# Editing a minibinder against a ToxN/AbiQ family toxin

A tyrosine on one of the target's helices offers a binder both an aromatic face to rest against and a hydroxyl for hydrogen bonding. It belongs to a type III toxin-antitoxin system toxin of the ToxN/AbiQ family, from the Terrabacteria group, and the sequence shown may be a single domain. All structures here are models, and all binding outcomes are predicted from them rather than measured.

Target sequence: MKVETGYIYHIKEDFFDKINDKGLMINHENGKARPTYFTIKDKEILWFIPLSSKVAKYQPIIDKKIKKYGSCKSIMISEIANKQSVILLQNAFPTLEKYIDHPHTINGAPVRVADNLKEEILENFNSLLALKKQGTNLFFPDIDKIKQIMLDELK

Starting binder, 94 residues: SSLADLSVEELAELFEIAKQIPDQVQALILIYAILRALLARGGSPPSDELRRAVEEEIRRRLKEVDQENEELREAQRKDQESGDGLNAWDEEDQ

Predicted structure:
Amino acid sequence: MKVETGYIYHIKEDFFDKINDKGLMINHENGKARPTYFTIKDKEILWFIPLSSKVAKYQPIIDKKIKKYGSCKSIMISEIANKQSVILLQNAFPTLEKYIDHPHTINGAPVRVADNLKEEILENFNSLLALKKQGTNLFFPDIDKIKQIMLDELK
Amino acid sequence: SSLADLSVEELAELFEIAKQIPDQVQALILIYAILRALLARGGSPPSDELRRAVEEEIRRRLKEVDQENEELREAQRKDQESGDGLNAWDEEDQ
Repeated sequence: MKVETGYIYHIKEDFFDKINDKGLMINHENGKARPTYFTIKDKEILWFIPLSSKVAKYQPIIDKKIKKYGSCKSIMISEIANKQSVILLQNAFPTLEKYIDHPHTINGAPVRVADNLKEEILENFNSLLALKKQGTNLFFPDIDKIKQIMLDELK
Repeated sequence: SSLADLSVEELAELFEIAKQIPDQVQALILIYAILRALLARGGSPPSDELRRAVEEEIRRRLKEVDQENEELREAQRKDQESGDGLNAWDEEDQ
């Protein structure tokens, strides 16, 4: 399977069962799998950001941050494939290619994030990583532990 | 780093700029960098006073971060509890 940054994928339940981290978003509900965005590859480690369509539940949080600070980098609402989507950067997780189940498709076509949004997501993701290095961890999953588990599987 | 070459007065000016950065993540990254530059130099009354102000600002902002994260976690709990389903984009899984 060809796996490219900027596209949306579904992740195998086996990954979530193995990791069992409460900071990860639920992967299946009512027979449907959560779409996740592939933001960047670091050697064999692939970083994914889960999406939600439940804009009404997150918009007030984003609005409050924008009103208070003028911007919000930790959670985004943007249009993907002509649908408003919530991009949950604080729930990002590292995994391996073996845990990718299939690409997310609309009418049989893979969904690609527009180049400007791809760049914005990566910039915000990298900012969260930089802040974590400085001492403030905004990621809800234990991404260091998850990454180490993935690295150990590659040995 | 380039911040290590700045005087205490220049770091104080940069701190005032950093406090006005609208984005909390960018502001904290710069404020932490200022703190590291202050910690790398020898202590003095002006340097120690600025360092304490920077540390206090970090503590204040971390309380805001904690509150904001609690609100987001509550929204995520409601998102996941509702049984409304995940994002049912109009499409077929493969």

That tyrosine is target Tyr58, and the binder's third helix runs past it and target Phe140. The binder's second helix lies against target Leu131, while its tail reaches toward target Pro35 and Ser53. Every edit is in the binder, and each variant is compared with the parent, the best design up to that point.

## 1. p.Leu62Glu

With p.Leu62Glu, predicted binding is essentially unchanged. Binder Leu62, in the third helix, rests against target Thr136, and glutamate hydrogen-bonds to that threonine instead. Threonine has both a methyl and a hydroxyl, which may explain why either partner serves. The parent stays.

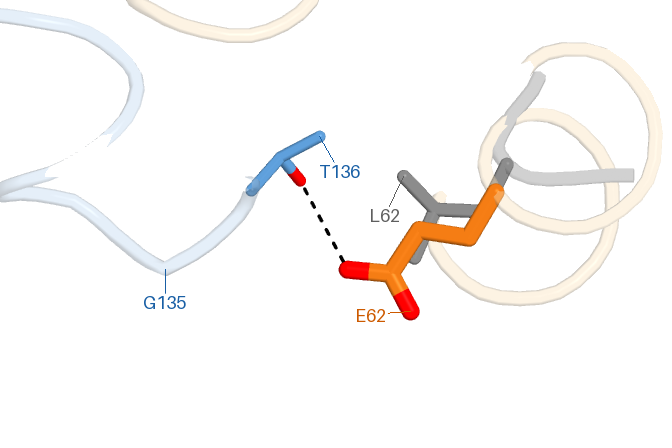
The p.Leu62Glu edit beside target Gly135 and Thr136, with the old side chain gray, the new one orange and target residues blue. Throughout, dashed lines are the polar contacts of just the one model drawn; the text follows the consensus of the predictions, so the two can differ.

## 2. p.Pro22Arg

The edit p.Pro22Arg is predicted to strengthen binding. In the loop before the binder's second helix, proline only grazes target Tyr69 and Gly70. Arginine lies against Tyr69 and hydrogen-bonds to the backbone of target Lys67. Its length and hydrogen-bond donors probably account for the gain, since a backbone carbonyl can accept a bond even amid positively charged lysines. This variant becomes the parent.

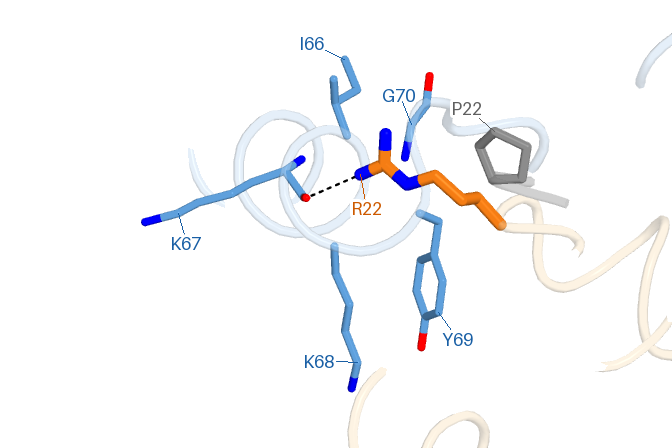
The p.Pro22Arg edit with target residues Ile66 through Gly70.

## 3. p.Ile29Arg/p.Val65Thr/p.Gln94Ala

Together, p.Ile29Arg/p.Val65Thr/p.Gln94Ala leave the modelled interaction about as strong as before. In the binder's second helix, Arg29 keeps isoleucine's contacts with target Ala130 and Leu131 and adds a backbone hydrogen bond with Gln134. Binder position 65 remains at the fringe of target Leu138, and terminal Ala94 gives up glutamine's contact with target Asn107. Gains and losses may cancel, and none of the edits is kept.

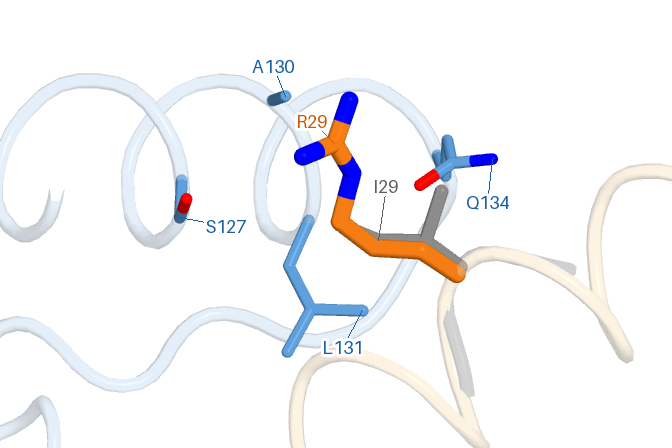
The p.Ile29Arg edit near target Ser127, Ala130, Leu131 and Gln134.

## 4. p.Asp84Gln

The calculation is indifferent to p.Asp84Gln. In the binder's tail, Asp84 makes a salt bridge with target Lys54 and a backbone hydrogen bond with target Glu29. Neutral glutamine loses both and merely brushes target Asn30. The charge pair seems to contribute little, as is common where water competes for it. Aspartate stays.

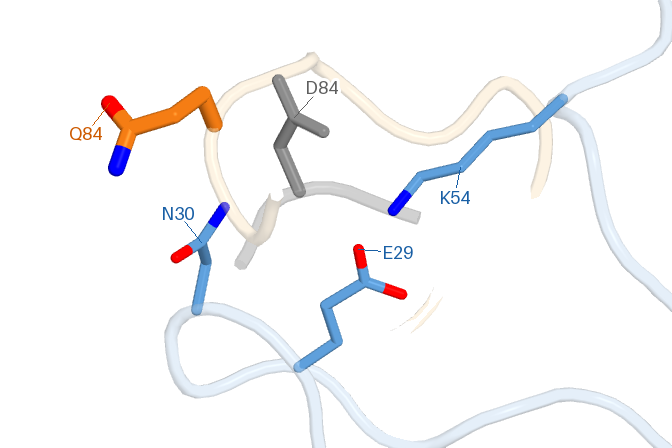
The p.Asp84Gln edit with target Glu29, Asn30 and Lys54.

## 5. p.Ala75Asp

Predicted binding is much weaker with p.Ala75Asp. Binder Ala75, in the third helix, sits against target Tyr58. Aspartate trades that contact for a salt bridge with target Lys57, and distant contacts change too, with binder Arg22 leaving target Tyr69. A plausible reading is that the spot beside the ring suits a small nonpolar group, and that a larger, charged one shifts the binder. The edit is dropped.

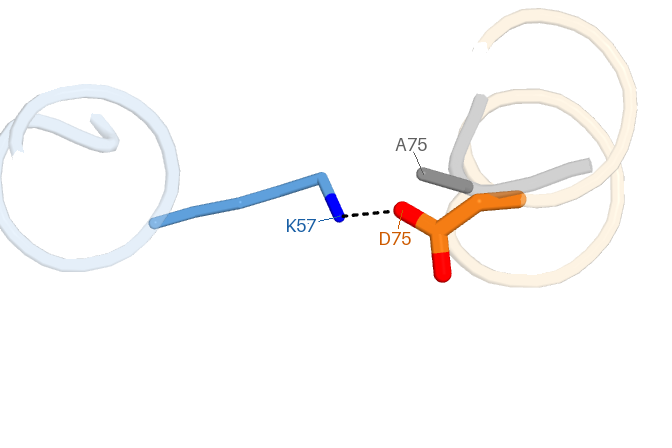
The p.Ala75Asp edit near target Lys57, with the old binder laid onto the new pose.

## 6. p.Asp84Asn/p.Asp93Trp/p.Gln94Ser

The tail edits p.Asp84Asn/p.Asp93Trp/p.Gln94Ser make no appreciable difference to predicted binding. Binder Asn84 keeps the backbone bond to target Glu29 but loses the Lys54 salt bridge. Where aspartate hardly reached target Ile106, Trp93 leans on it and on Thr105, bonding to the latter's backbone. Binder Ser94 lets go of target Asn107. New contacts at a probably mobile chain end may be worth little, and the parent is retained.

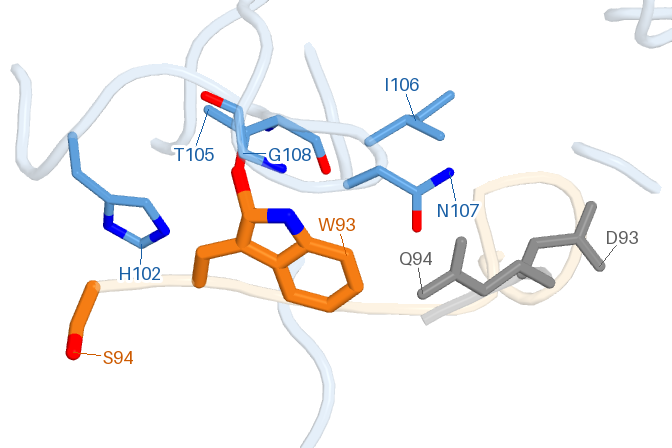
The p.Asp93Trp/p.Gln94Ser edits near target His102, Thr105, Ile106 and Asn107, with the old binder laid onto the new pose.

## 7. p.Lys78Met/p.Asp84Glu/p.Ala88Arg

For p.Lys78Met/p.Asp84Glu/p.Ala88Arg, the modelled interaction is neither stronger nor weaker. Binder Met78, in the third helix, settles against target Lys57, which lysine scarcely met. In the tail, Glu84 loses the salt bridge to target Lys54 despite keeping the charge, and Arg88 loses alanine's close contact with target Ser53 and backbone bond with Lys83. Position 84 again looks tolerant. Nothing is carried forward.

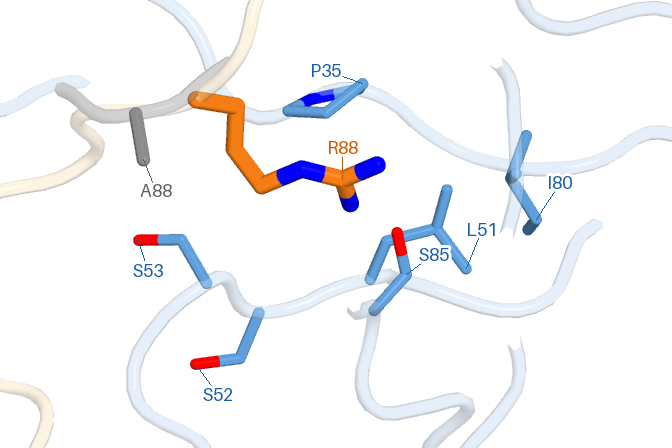
The p.Ala88Arg edit with target Pro35, Leu51, Ser52, Ser53, Ile80 and Ser85.

## 8. p.Leu62Met/p.Leu72Phe/p.Asp79Tyr

The combination p.Leu62Met/p.Leu72Phe/p.Asp79Tyr is strongly disfavored by the calculation. Along the binder's third helix, Met62 still meets target Thr136, and Phe72 adds target Ile61, Ile75 and Gln90 to leucine's Tyr58 and Phe140. Binder Tyr79 reaches target Lys57 but loses aspartate's hydrogen bonds to Ser52 and Tyr58, while binder Ala75 comes off Tyr58. Crowding around that ring or the lost bonds could be responsible, but the edits cannot be judged separately. All are discarded.

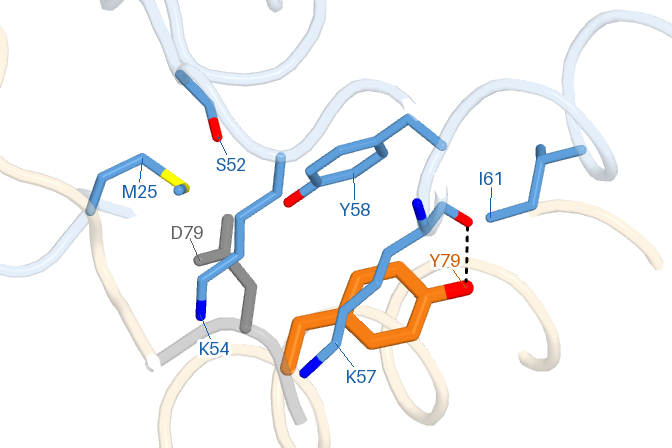
The p.Asp79Tyr edit among target Met25, Ser52, Lys54, Lys57, Tyr58 and Ile61.

## 9. p.Leu72Glu

On its own, p.Leu72Glu is predicted to weaken binding sharply. Binder Leu72 nestles against target Tyr58 and Phe140, whereas glutamate leaves both rings for a salt bridge with target Lys65. Contacts around the start of the binder's second helix also rearrange. The charge pair apparently cannot repay the loss of a well-fitted hydrophobic side chain, so leucine remains.

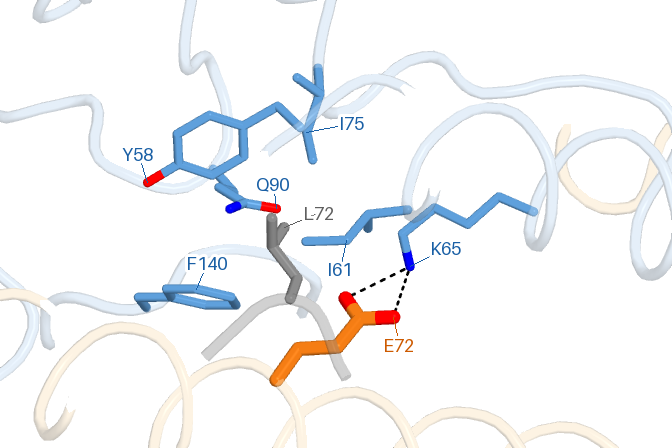
The p.Leu72Glu edit with target Tyr58, Ile61, Lys65 and Phe140.

## 10. p.Val25Ile/p.Ala88Gly/p.Trp89Tyr

With p.Val25Ile/p.Ala88Gly/p.Trp89Tyr, the modelled interaction gets stronger. In the binder's second helix, Ile25 keeps valine's contacts with target Lys73, Ser127 and Leu131 and extends to Leu138. In the tail, Gly88 gives up alanine's contact with target Ser53 and backbone bond with Lys83. Binder Tyr89 loses tryptophan's contacts with target Ile8, Leu51, Ile80 and His104, but stays by Pro35 and Ser53, still bonds to Ser85, and adds a hydrogen bond to the Ser52 backbone.

Fuller hydrophobic contact at position 25 could help, as could a tail reseated by flexible glycine and a smaller ring. No variant separates these possibilities, and all three edits pass into the new parent.

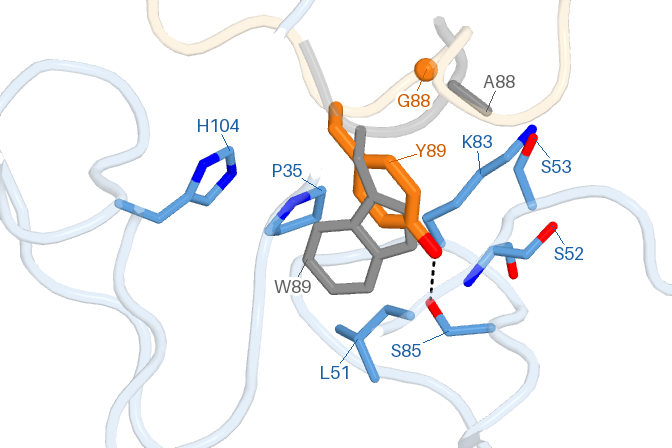
The p.Trp89Tyr/p.Ala88Gly edits with target Pro35, Ser52, Ser53, Lys83 and Ser85.

## 11. p.Ala75Tyr

Introducing p.Ala75Tyr makes predicted binding far weaker. Binder Tyr75 touches target Lys57 and Ile61 but loses alanine's contact with Tyr58, and the binder's second helix slips from target Ser127 and Ala130. Since aspartate and tyrosine differ so much in chemistry yet both fare badly, the likely shared problem is being larger than alanine. The parent keeps Ala75.

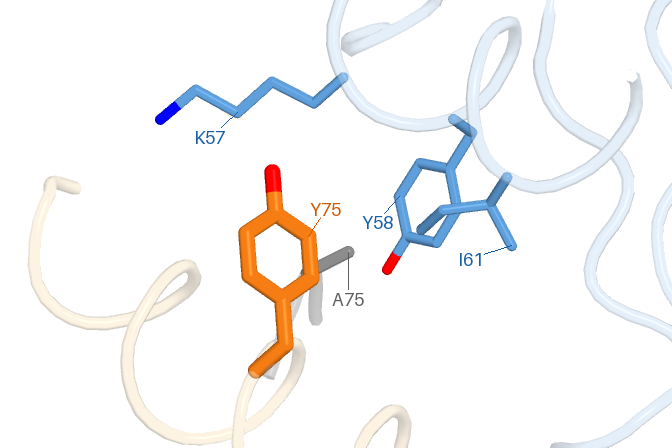
The p.Ala75Tyr edit beside target Lys57, Tyr58 and Ile61.

## 12. p.Asn87Asp

Predicted binding holds steady with p.Asn87Asp. This binder tail residue keeps its backbone hydrogen bond with target Ser53, and the new carboxylate pairs with target Lys32. As at binder position 84, a salt bridge from the tail appears to count for little. The edit is not adopted.

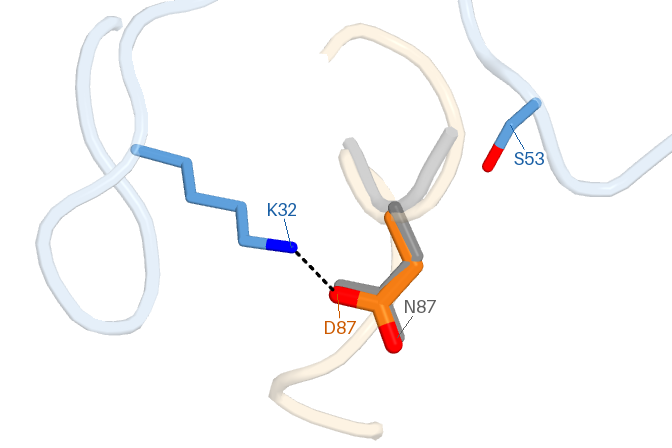
The p.Asn87Asp edit with target Lys32 and Ser53.

## 13. p.Gln76Trp

The calculation disfavors p.Gln76Trp. Binder Gln76, in the third helix, fits among target Met25, Tyr58 and Phe140 and hydrogen-bonds to Asn91. Tryptophan keeps Met25 and Phe140, but leaves Tyr58 and Asn91 for target Lys22 and Gly23. The rigid indole may be too broad for the space glutamine fills. The parent is unchanged.

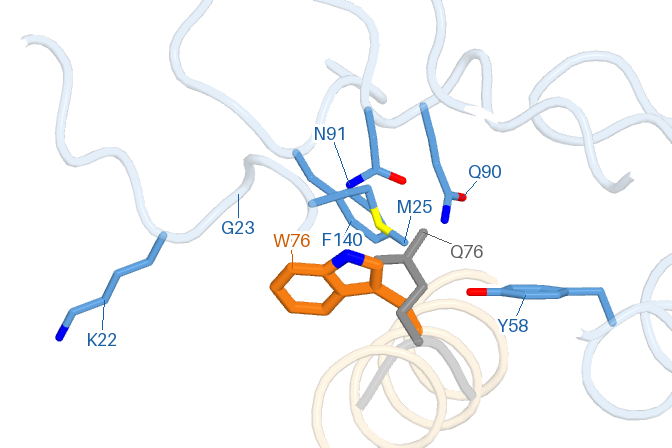
The p.Gln76Trp edit among target Lys22, Gly23, Met25, Tyr58, Asn91 and Phe140.

## 14. p.Leu28Phe/p.Glu71Leu/p.Asp79Asn

Under p.Leu28Phe/p.Glu71Leu/p.Asp79Asn, the modelled interaction gets much weaker. In the binder's second helix, Phe28 keeps target Leu131 and adds Thr136, but its neighbor Ile29 loses Leu131. In the third helix, Leu71 forfeits glutamate's salt bridge with target Lys64. Binder Asn79 touches only target Lys57, without aspartate's contact with Lys54 or hydrogen bonds to Ser52 and Tyr58. Those bonds also vanish in variant 8, which suggests they matter without proving it. The set is dropped.

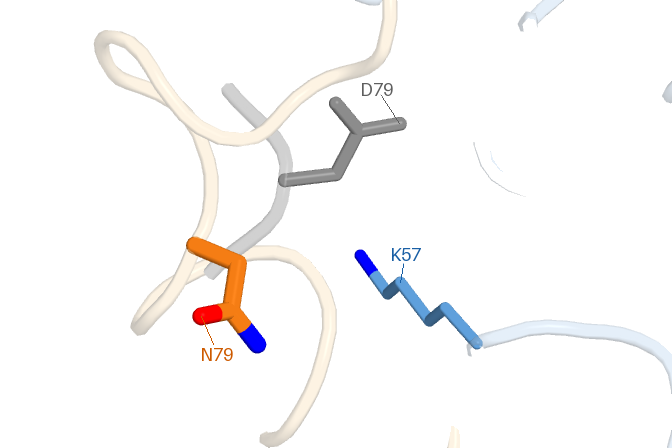
The p.Asp79Asn edit near target Lys57, with the old binder laid onto the new pose.

## 15. p.Glu64Lys/p.Arg73Pro/p.Asp79Gly

The edits p.Glu64Lys/p.Arg73Pro/p.Asp79Gly are heavily disfavored by the calculation. It finds no reliable placement for the binder, so the new contacts are unknown. In the parent, Glu64 pairs with target Lys68, Arg73 meets target Phe140 and the Lys22 backbone, and Asp79 bonds to target Ser52 and Tyr58. Lysine reverses a charge, proline tends to break helices, and glycine removes the carboxylate, so any of these third-helix changes could contribute. None is kept.

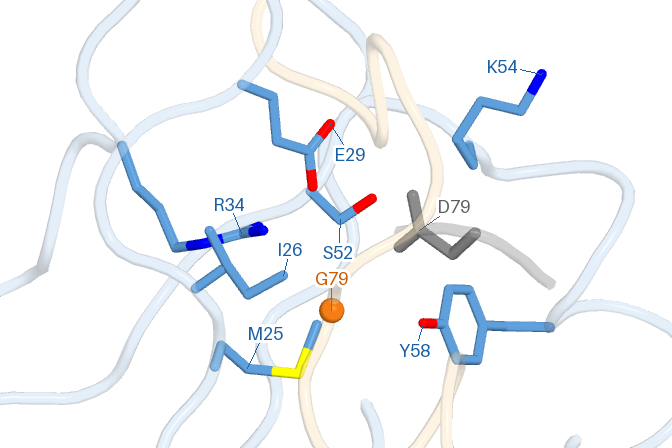
The p.Asp79Gly edit near target Ser52, Lys54 and Tyr58, with the variant laid onto the earlier design's pose.

## 16. p.Gln76Met

With p.Gln76Met, predicted binding matches the parent's fairly closely. Binder Met76 keeps target Met25, Tyr58 and Phe140, and touches Asn91 without glutamine's hydrogen bond. Set beside the tryptophan result, this suggests that a slender, flexible shape matters more here than the bond does. Glutamine stays.

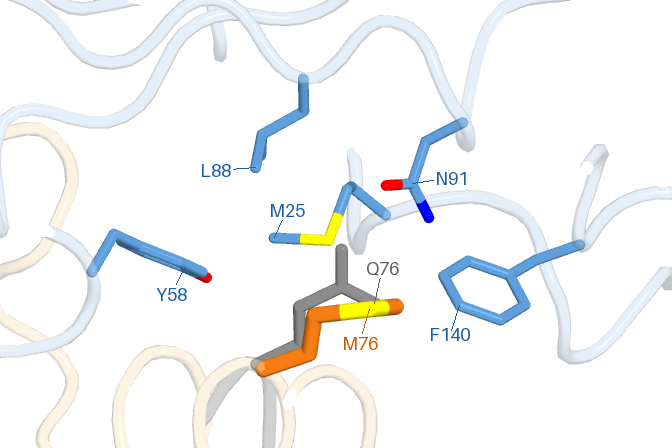
The p.Gln76Met edit among target Met25, Tyr58, Leu88, Asn91 and Phe140.

## 17. p.Gln26Leu

The edit p.Gln26Leu has no clear effect on predicted binding. In the binder's second helix, Gln26 only skims target Lys73, whereas leucine rests against it. A lysine's carbon chain can host a nonpolar neighbor, but this contact is probably too peripheral to matter. The parent stands.

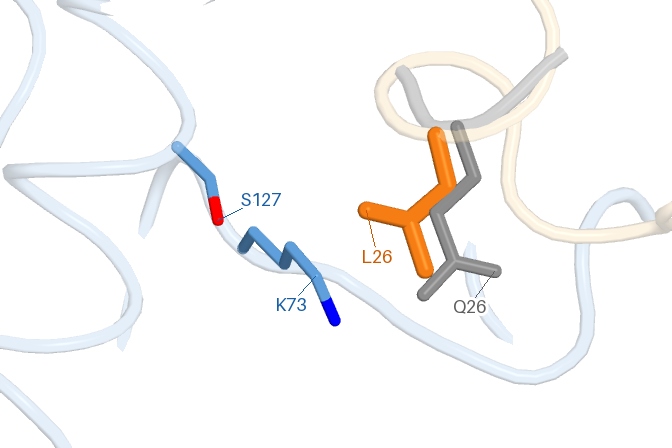
The p.Gln26Leu edit with target Lys73 and Ser127.

## The final design

The best design overall is variant 10, which carries p.Pro22Arg/p.Val25Ile/p.Ala88Gly/p.Trp89Tyr. Its predicted binding is stronger than that of the starting binder, and its interface is modelled with confidence.

Final sequence: SSLADLSVEELAELFEIAKQIRDQIQALILIYAILRALLARGGSPPSDELRRAVEEEIRRRLKEVDQENEELREAQRKDQESGDGLNGYDEEDQ

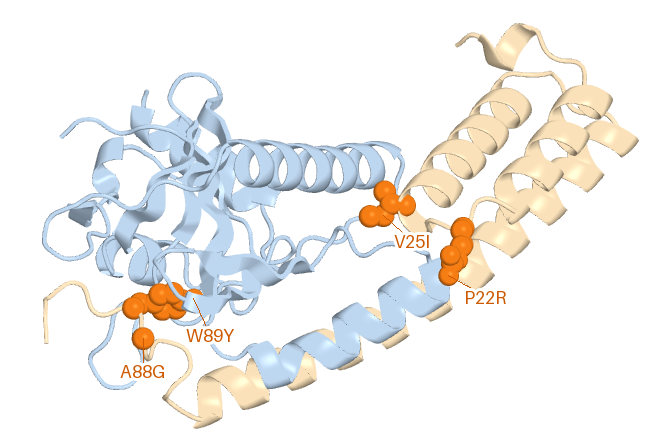
The whole final complex, with the target pale blue, the binder pale orange and side chains that differ from the start as orange spheres.

## What this target wants from a binder

The predictions favor a close-fitting helix across target Tyr58 and Phe140. That means hydrophobic leucine at binder position 72, small alanine at 75, and slender glutamine or methionine at 76. Aspartate at 79, bonded to target Ser52 and Tyr58, looks worth preserving, although it is only ever replaced alongside other edits.

Elsewhere, the models favor arginine at binder position 22, reaching target Tyr69 and the Lys67 backbone. Binder Ile25, Leu28, Ile29 and Tyr32 supply a largely nonpolar face for target Leu131, and Tyr89 places a ring and hydroxyl beside target Pro35 and Ser52. Ile25, Gly88 and Tyr89 are favored only as a set. Binder positions 26, 62, 84 and 87 tolerate the alternatives tried, without predicted gain.

The calculations argue against larger side chains at binder position 75, a bulky ring at 76, and probably proline within the third helix. Above all, they disfavor giving up contact with the target's aromatic rings to make a salt bridge with a nearby lysine.